Designing a minibinder for a Massilia MqsA antitoxin

A leucine juts from a helix, with two glycines just beyond it, making a greasy knob beside an unusually flat patch. This surface belongs to our target, a type II toxin-antitoxin system MqsA family antitoxin from an unclassified Massilia. Its designed partner is a helical minibinder of 78 residues. All structures and binding effects here are model predictions, and experiments might disagree.

Target sequence: MKCPFCESTDLVHDLRDLPYAYKGSATTFEGIEGHFCRGCREGILTPRALGQFGQLAMEFRRKVDAGVG

Starting binder: QSYLEIVLRYFLKLRNFEFLKQIYYAVYMDSSLKEVLEKFGVSKEEFIEIIEEVVRNNPNSPKVRRIAEKLIEKLKSQ

Here is the predicted structure of the unmutated complex.
Amino acid sequence: MKCPFCESTDLVHDLRDLPYAYKGSATTFEGIEGHFCRGCREGILTPRALGQFGQLAMEFRRKVDAGVG
Amino acid sequence: QSYLEIVLRYFLKLRNFEFLKQIYYAVYMDSSLKEVLEKFGVSKEEFIEIIEEVVRNNPNSPKVRRIAEKLIEKLKSQ
Repeated sequence: MKCPFCESTDLVHDLRDLPYAYKGSATTFEGIEGHFCRGCREGILTPRALGQFGQLAMEFRRKVDAGVG
Repeated sequence: QSYLEIVLRYFLKLRNFEFLKQIYYAVYMDSSLKEVLEKFGVSKEEFIEIIEEVVRNNPNSPKVRRIAEKLIEKLKSQ
């Protein structure tokens, strides 16, 4: 497998904490599963992690829109 | 449901950089973006406008701009 961002073949299957920001509010989603490039640190999320990140982000957005910020 | 379909479903709602990166990965791995956009009823022009919104929302990131340019280039070649 080759990293699509830097073309390195040195990817590691890992869990990483990934940031998300919306309308000036920020959070970090912990333990997101993917294959991460050791060189550029970009990652390709697993299908499960896509769902996790997506749901967490939509929930965070609703909190921000509901007037927390 | 394909990887690209999952990513695009969330990207159309979230319009954030992380999912733009995941779209780029899927297209890099030989997924056809044109066919999936048709499934979602999104034209190339509409999708380019959404990509440009992501760039506008991340003005200090040359990486966002670079990925957006590569995706737009891929769309125009399909």

The binder's first helix lies along the target helix bearing that leucine, L50. Its second helix reaches the target strand from E42 to L45 and the target loop holding P4 and F5. Each trial alters the parent sequence, meaning the best binder so far, and only improvements carry forward.

Q: Binder Y10 lies against target G51, G54 and M58, and binder F19 against target L50, F53 and G54. Do Y10E and F19G together make a better, worse or equivalent binder?

A: A far worse one, as predicted. E10 only grazes the target, and G19 has no lasting contact. Removing both rings probably uncovers the target helix, though the blame can't be divided.

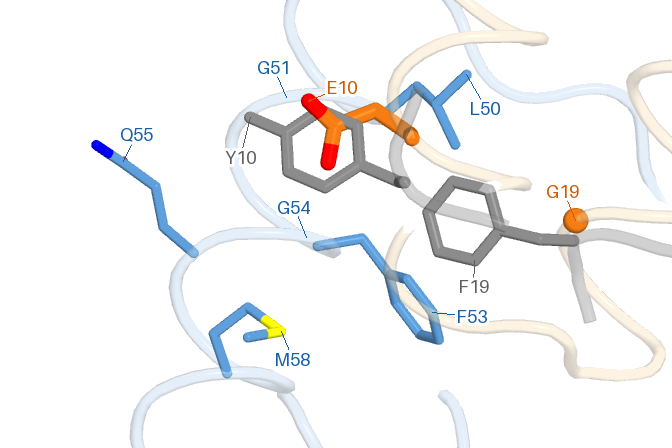
Y10E and F19G near target L50, F53, G54 and M58, with old side chains gray, new ones orange and target residues blue. These views use one predicted model apiece and draw its polar contacts as dashes; some don't hold up in repeat predictions, and the text doesn't count them.

Q: Binder V7 touches target L50. Will the target be bound less tightly after V7A?

A: No, the prediction is tighter binding, and V7A joins the parent sequence. A7 hardly reaches L50, but binder Y3 gains contact with target L45, and binder K13 with target M58. A smaller side chain may let its neighbours settle closer.

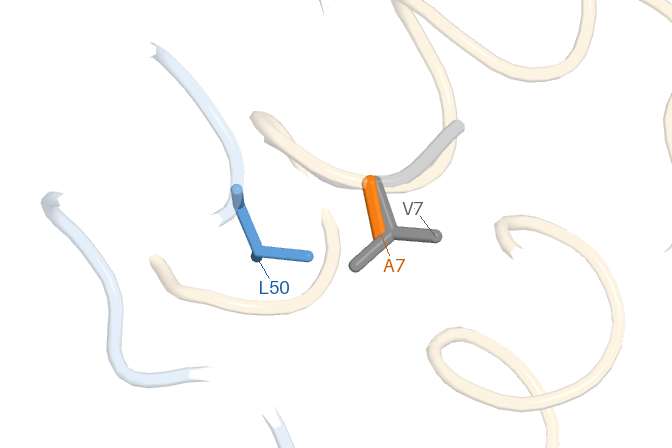
V7A beside target L50.

Q: Binder E18 rests on target F53. Does E18D leave binding increased, decreased or unchanged?

A: Predicted binding decreases. D18 still meets F53, while binder Q22 loses its nonpolar contact with target L45. A shorter acid probably offers this greasy patch less hydrocarbon.

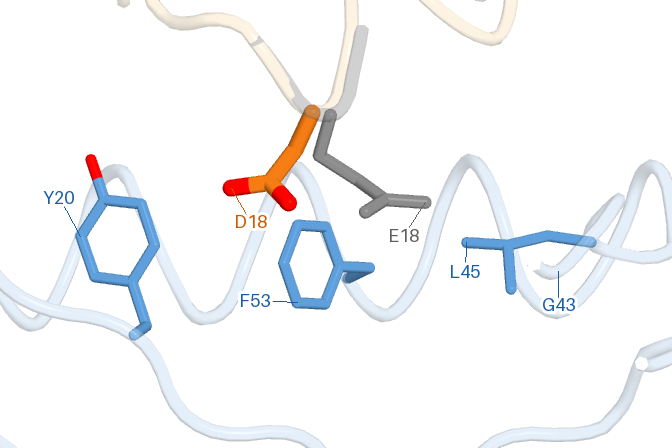
E18D near target Y20, L45 and F53.

Q: Binder Q22 hydrogen-bonds to the target backbone at G43 and L45, and touches target L45 and L50. Would you expect Q22I to destabilise the complex?

A: Yes, the modelled complex is less stable. I22 keeps only the L50 contact. Its side chain cannot hydrogen-bond to the strand, which likely explains the loss.

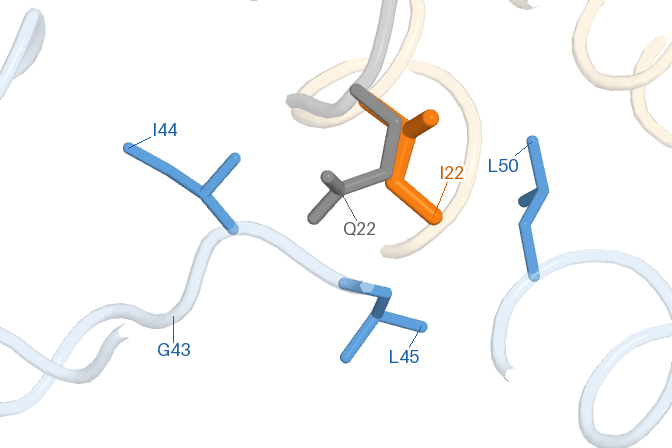
Q22I with target G43, I44, L45 and L50.

Q: Binder Y10 covers target G51, G54, Q55 and M58. Does Y10N gain or lose affinity compared with the parent sequence?

A: It loses predicted affinity. N10 merely brushes target L50, G54 and M58. Glycines leave a flat surface that a broad ring probably covers better than a small amide.

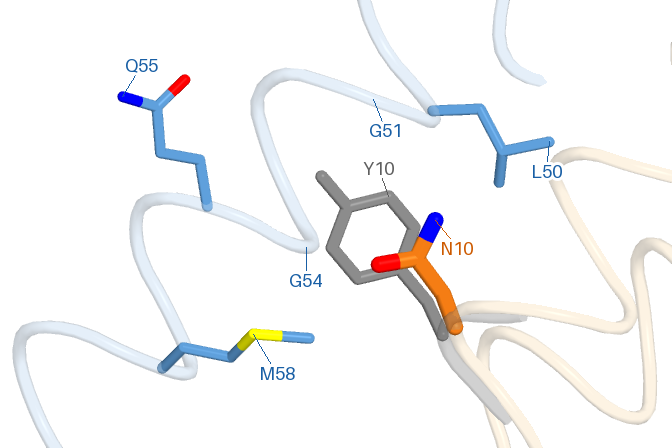
Y10N over target G51, G54, Q55 and M58.

Q: Binder Y25 contacts target P4 and I44. Is the Y25L variant better, worse or equivalent?

A: It is predicted to bind worse. L25 keeps both partners and adds target F5, so the contacts don't explain the decline.

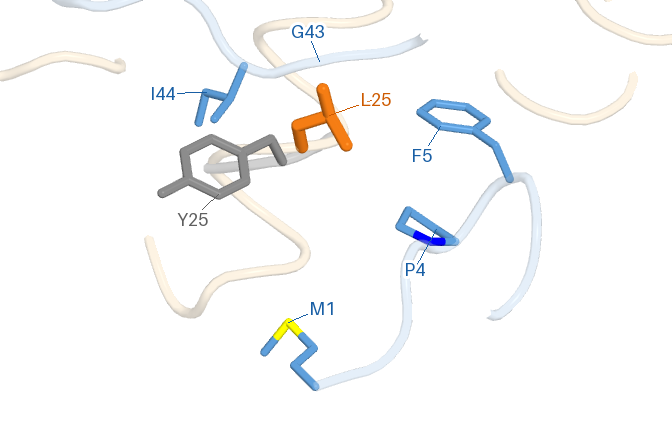
Y25L near target P4, F5 and I44.

Q: Binder K13 touches target M58 and hydrogen-bonds through its backbone to target R61, while binder E18 meets target F53. Will binding loosen after K13V plus E18M?

A: No, it is predicted to tighten, and both enter the parent sequence. V13 keeps the backbone bond but leaves M58, and M18 reaches target L45 as well as F53. Binder Y10 also gains a hydrogen bond to the backbone of target G51. Methionine plausibly suits its nonpolar neighbours, but neither substitution can be credited alone.

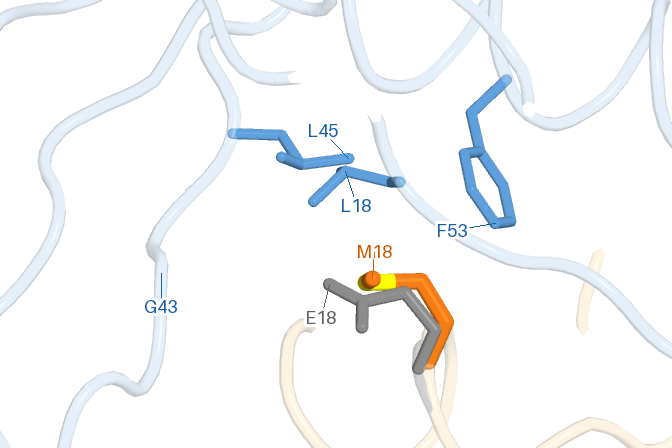
E18M among target L18, L45 and F53.

Q: Binder I6 leans on target L50. Does I6L increase binding, decrease it or leave it unchanged?

A: Computed binding is about unchanged, so the parent sequence keeps I6. L6 also meets L50, suggesting that either similarly sized hydrocarbon will do.

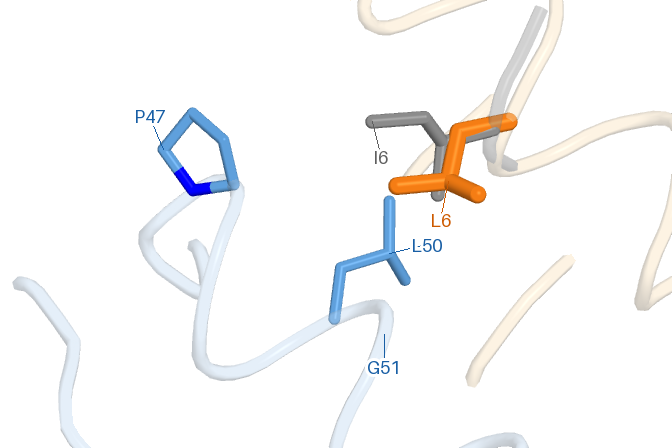
I6L beside target P47, L50 and G51.

Q: Binder K21 lies against target F5 and forms a salt bridge with target E42. Would K21R destabilise the complex?

A: Yes, according to the prediction. R21 preserves both interactions, leaving no evident cause in the contacts.

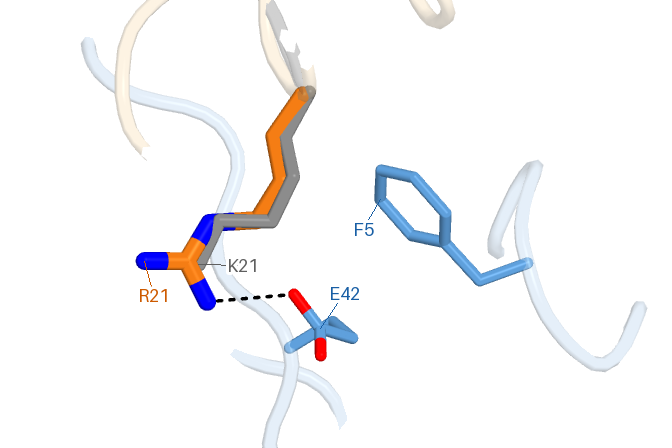
K21R with target F5 and E42.

Q: Binder Y10 now hydrogen-bonds to target Q55 and the G51 backbone while covering the flat patch. Does Y10D gain or lose affinity?

A: It loses affinity in the model. D10 retains only target M58, and both hydrogen bonds vanish. Like asparagine, aspartate seems too small to span the patch.

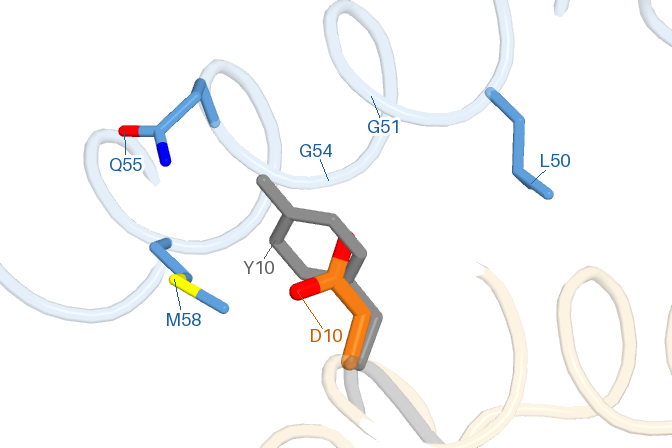
Y10D over target G51, G54, Q55 and M58.

Q: Binder I6 touches target L50, and binder Y24 touches target P4 and F5. Is a binder with I6F and Y24F better, worse or equivalent?

A: Worse, by prediction. F24 keeps both partners, whereas F6 scarcely meets L50. The ring may fit poorly at position 6, but the missing hydroxyl at 24 could also matter.

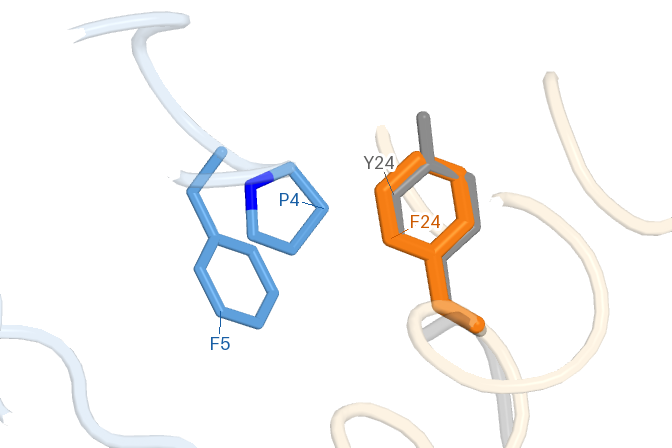
Y24F against target P4 and F5.

Q: Binder M18 spans target L45 and F53. Will the target be held less tightly after M18S?

A: Yes, far less tightly in the model. S18 keeps F53 but loses L45, and binder N16 parts from target Y20. Together with E18D, this suggests that the position needs length and nonpolar surface.

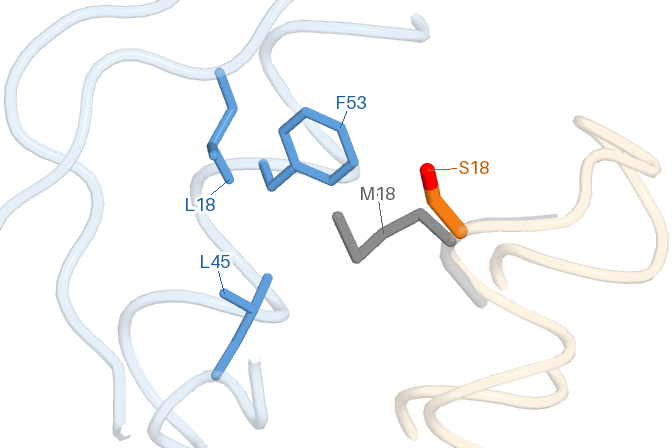
M18S among target L18, L45 and F53.

Q: Binder F19 sits against target L50, F53 and G54. Is binding increased, decreased or unchanged by F19L?

A: Predicted binding is roughly unchanged, and F19 stays. L19 holds only F53, but new contacts elsewhere, including binder V13 with target M58, may compensate.

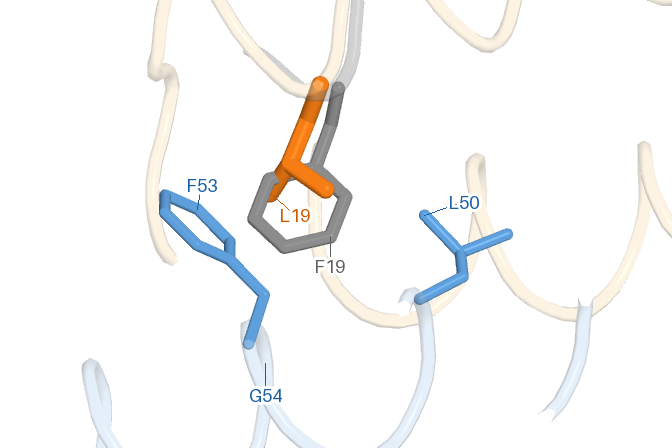
F19L near target L50, F53 and G54.

Q: Binder Y3 hydrogen-bonds to the backbone of target L45 and rests on target P47 and L50. Would you expect Y3T to destabilise the complex?

A: Yes, computed stability falls. T3 loses the bond and only skims P47 and L50, probably because threonine lacks tyrosine's reach.

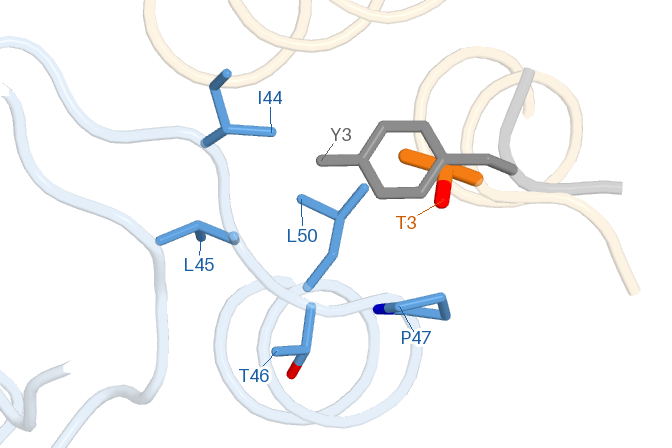
Y3T beside target L45, P47 and L50.

Q: Binder V13 bonds through its backbone to target R61, and binder F19 contacts target L50, F53 and G54. Does combining V13G and F19Q gain or lose affinity?

A: The predicted loss is large. G13 keeps the backbone bond, while Q19 makes only glancing contact. A polar amide may suit this greasy spot poorly, and glycine may loosen the binder's helix, but the trial cannot separate the two.

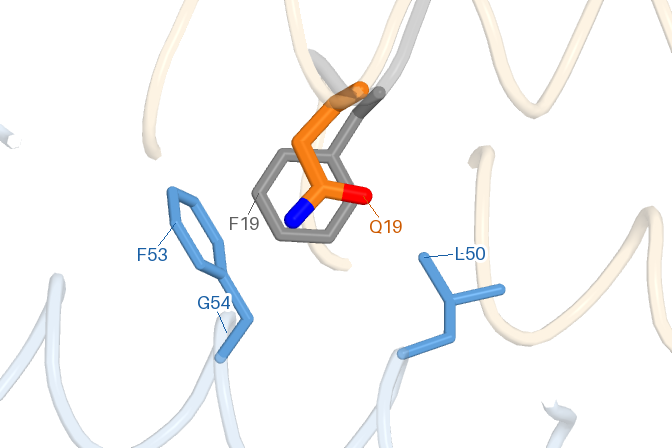
F19Q near target L50, F53 and G54.

Q: Binder K63, in the fifth helix, touches target E42 and forms a salt bridge with it. Does K63I give a better, worse or equivalent binder?

A: A better predicted binder, which becomes the parent sequence. I63 contacts target F5 and E42, and binder R66 gains a hydrogen bond to the F5 backbone. Covering that ring may outweigh the lost salt bridge, especially as binder K21 still pairs with E42.

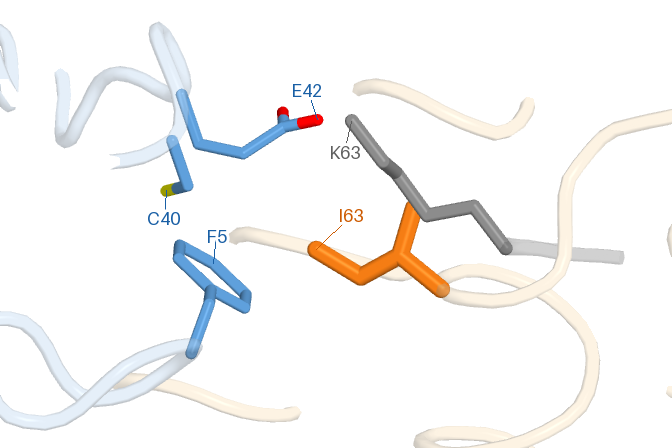
K63I with target F5, C40 and E42.

Q: Binder L14 nestles against target A57 and M58. Will the target be bound less tightly after L14M?

A: Yes, modelled binding weakens. M14 adds target G54 and R61, but hydrogen bonds disappear between binder Y10 and target G51, and between binder V13 and target R61. The longer side chain may nudge its neighbours out of position.

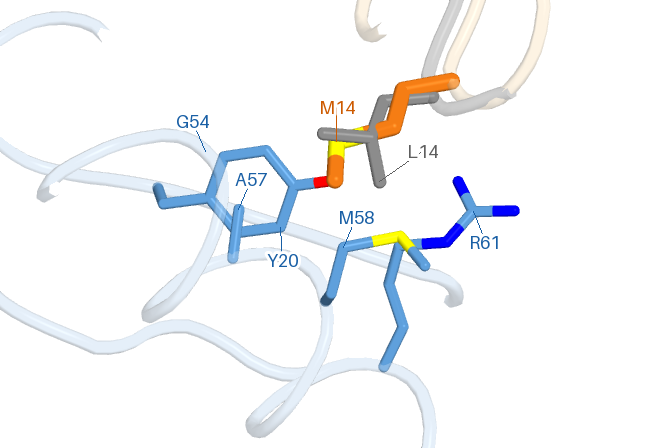
L14M near target G54, A57, M58 and R61.

The best design overall carries V7A, K13V, E18M and K63I. It is predicted to bind far better than the starting design, with a confidently modelled interface.

Final binder: QSYLEIALRYFLVLRNFMFLKQIYYAVYMDSSLKEVLEKFGVSKEEFIEIIEEVVRNNPNSPIVRRIAEKLIEKLKSQ

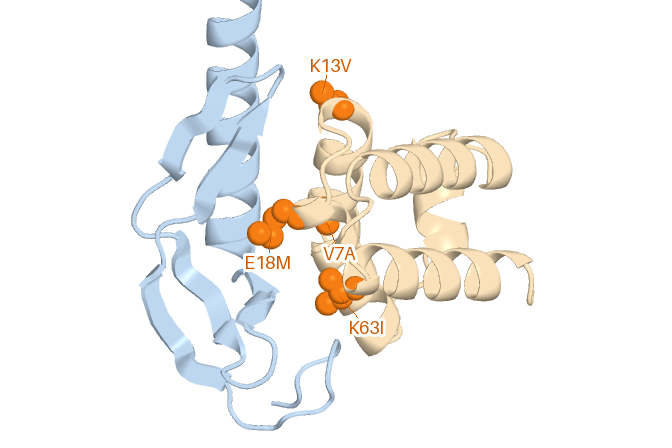
The final complex, with the target pale blue, the binder pale orange and the side chains changed by V7A, K13V, E18M and K63I as orange spheres.

Along the target helix, the predictions favor binder Y10 over the glycines and Y3 reaching past target L50 to the L45 backbone. Around that leucine knob, they favor a small alanine at binder position 7, isoleucine or leucine at 6, and phenylalanine or leucine at 19. Binder position 18 does best with a long nonpolar side chain against target F53, while 14 prefers leucine to methionine.

At the target's strand and loop, they favor binder Q22 for backbone hydrogen bonds, K21 opposite target E42, Y25 against target P4 and I44, and a nonpolar residue at 63 beside target F5. They argue against short polar side chains at binder positions 3, 10 and 18, and against giving up hydrogen bonds to the target backbone. Even conservative substitutions deserve caution, since K21R keeps its contacts and still lowers predicted binding.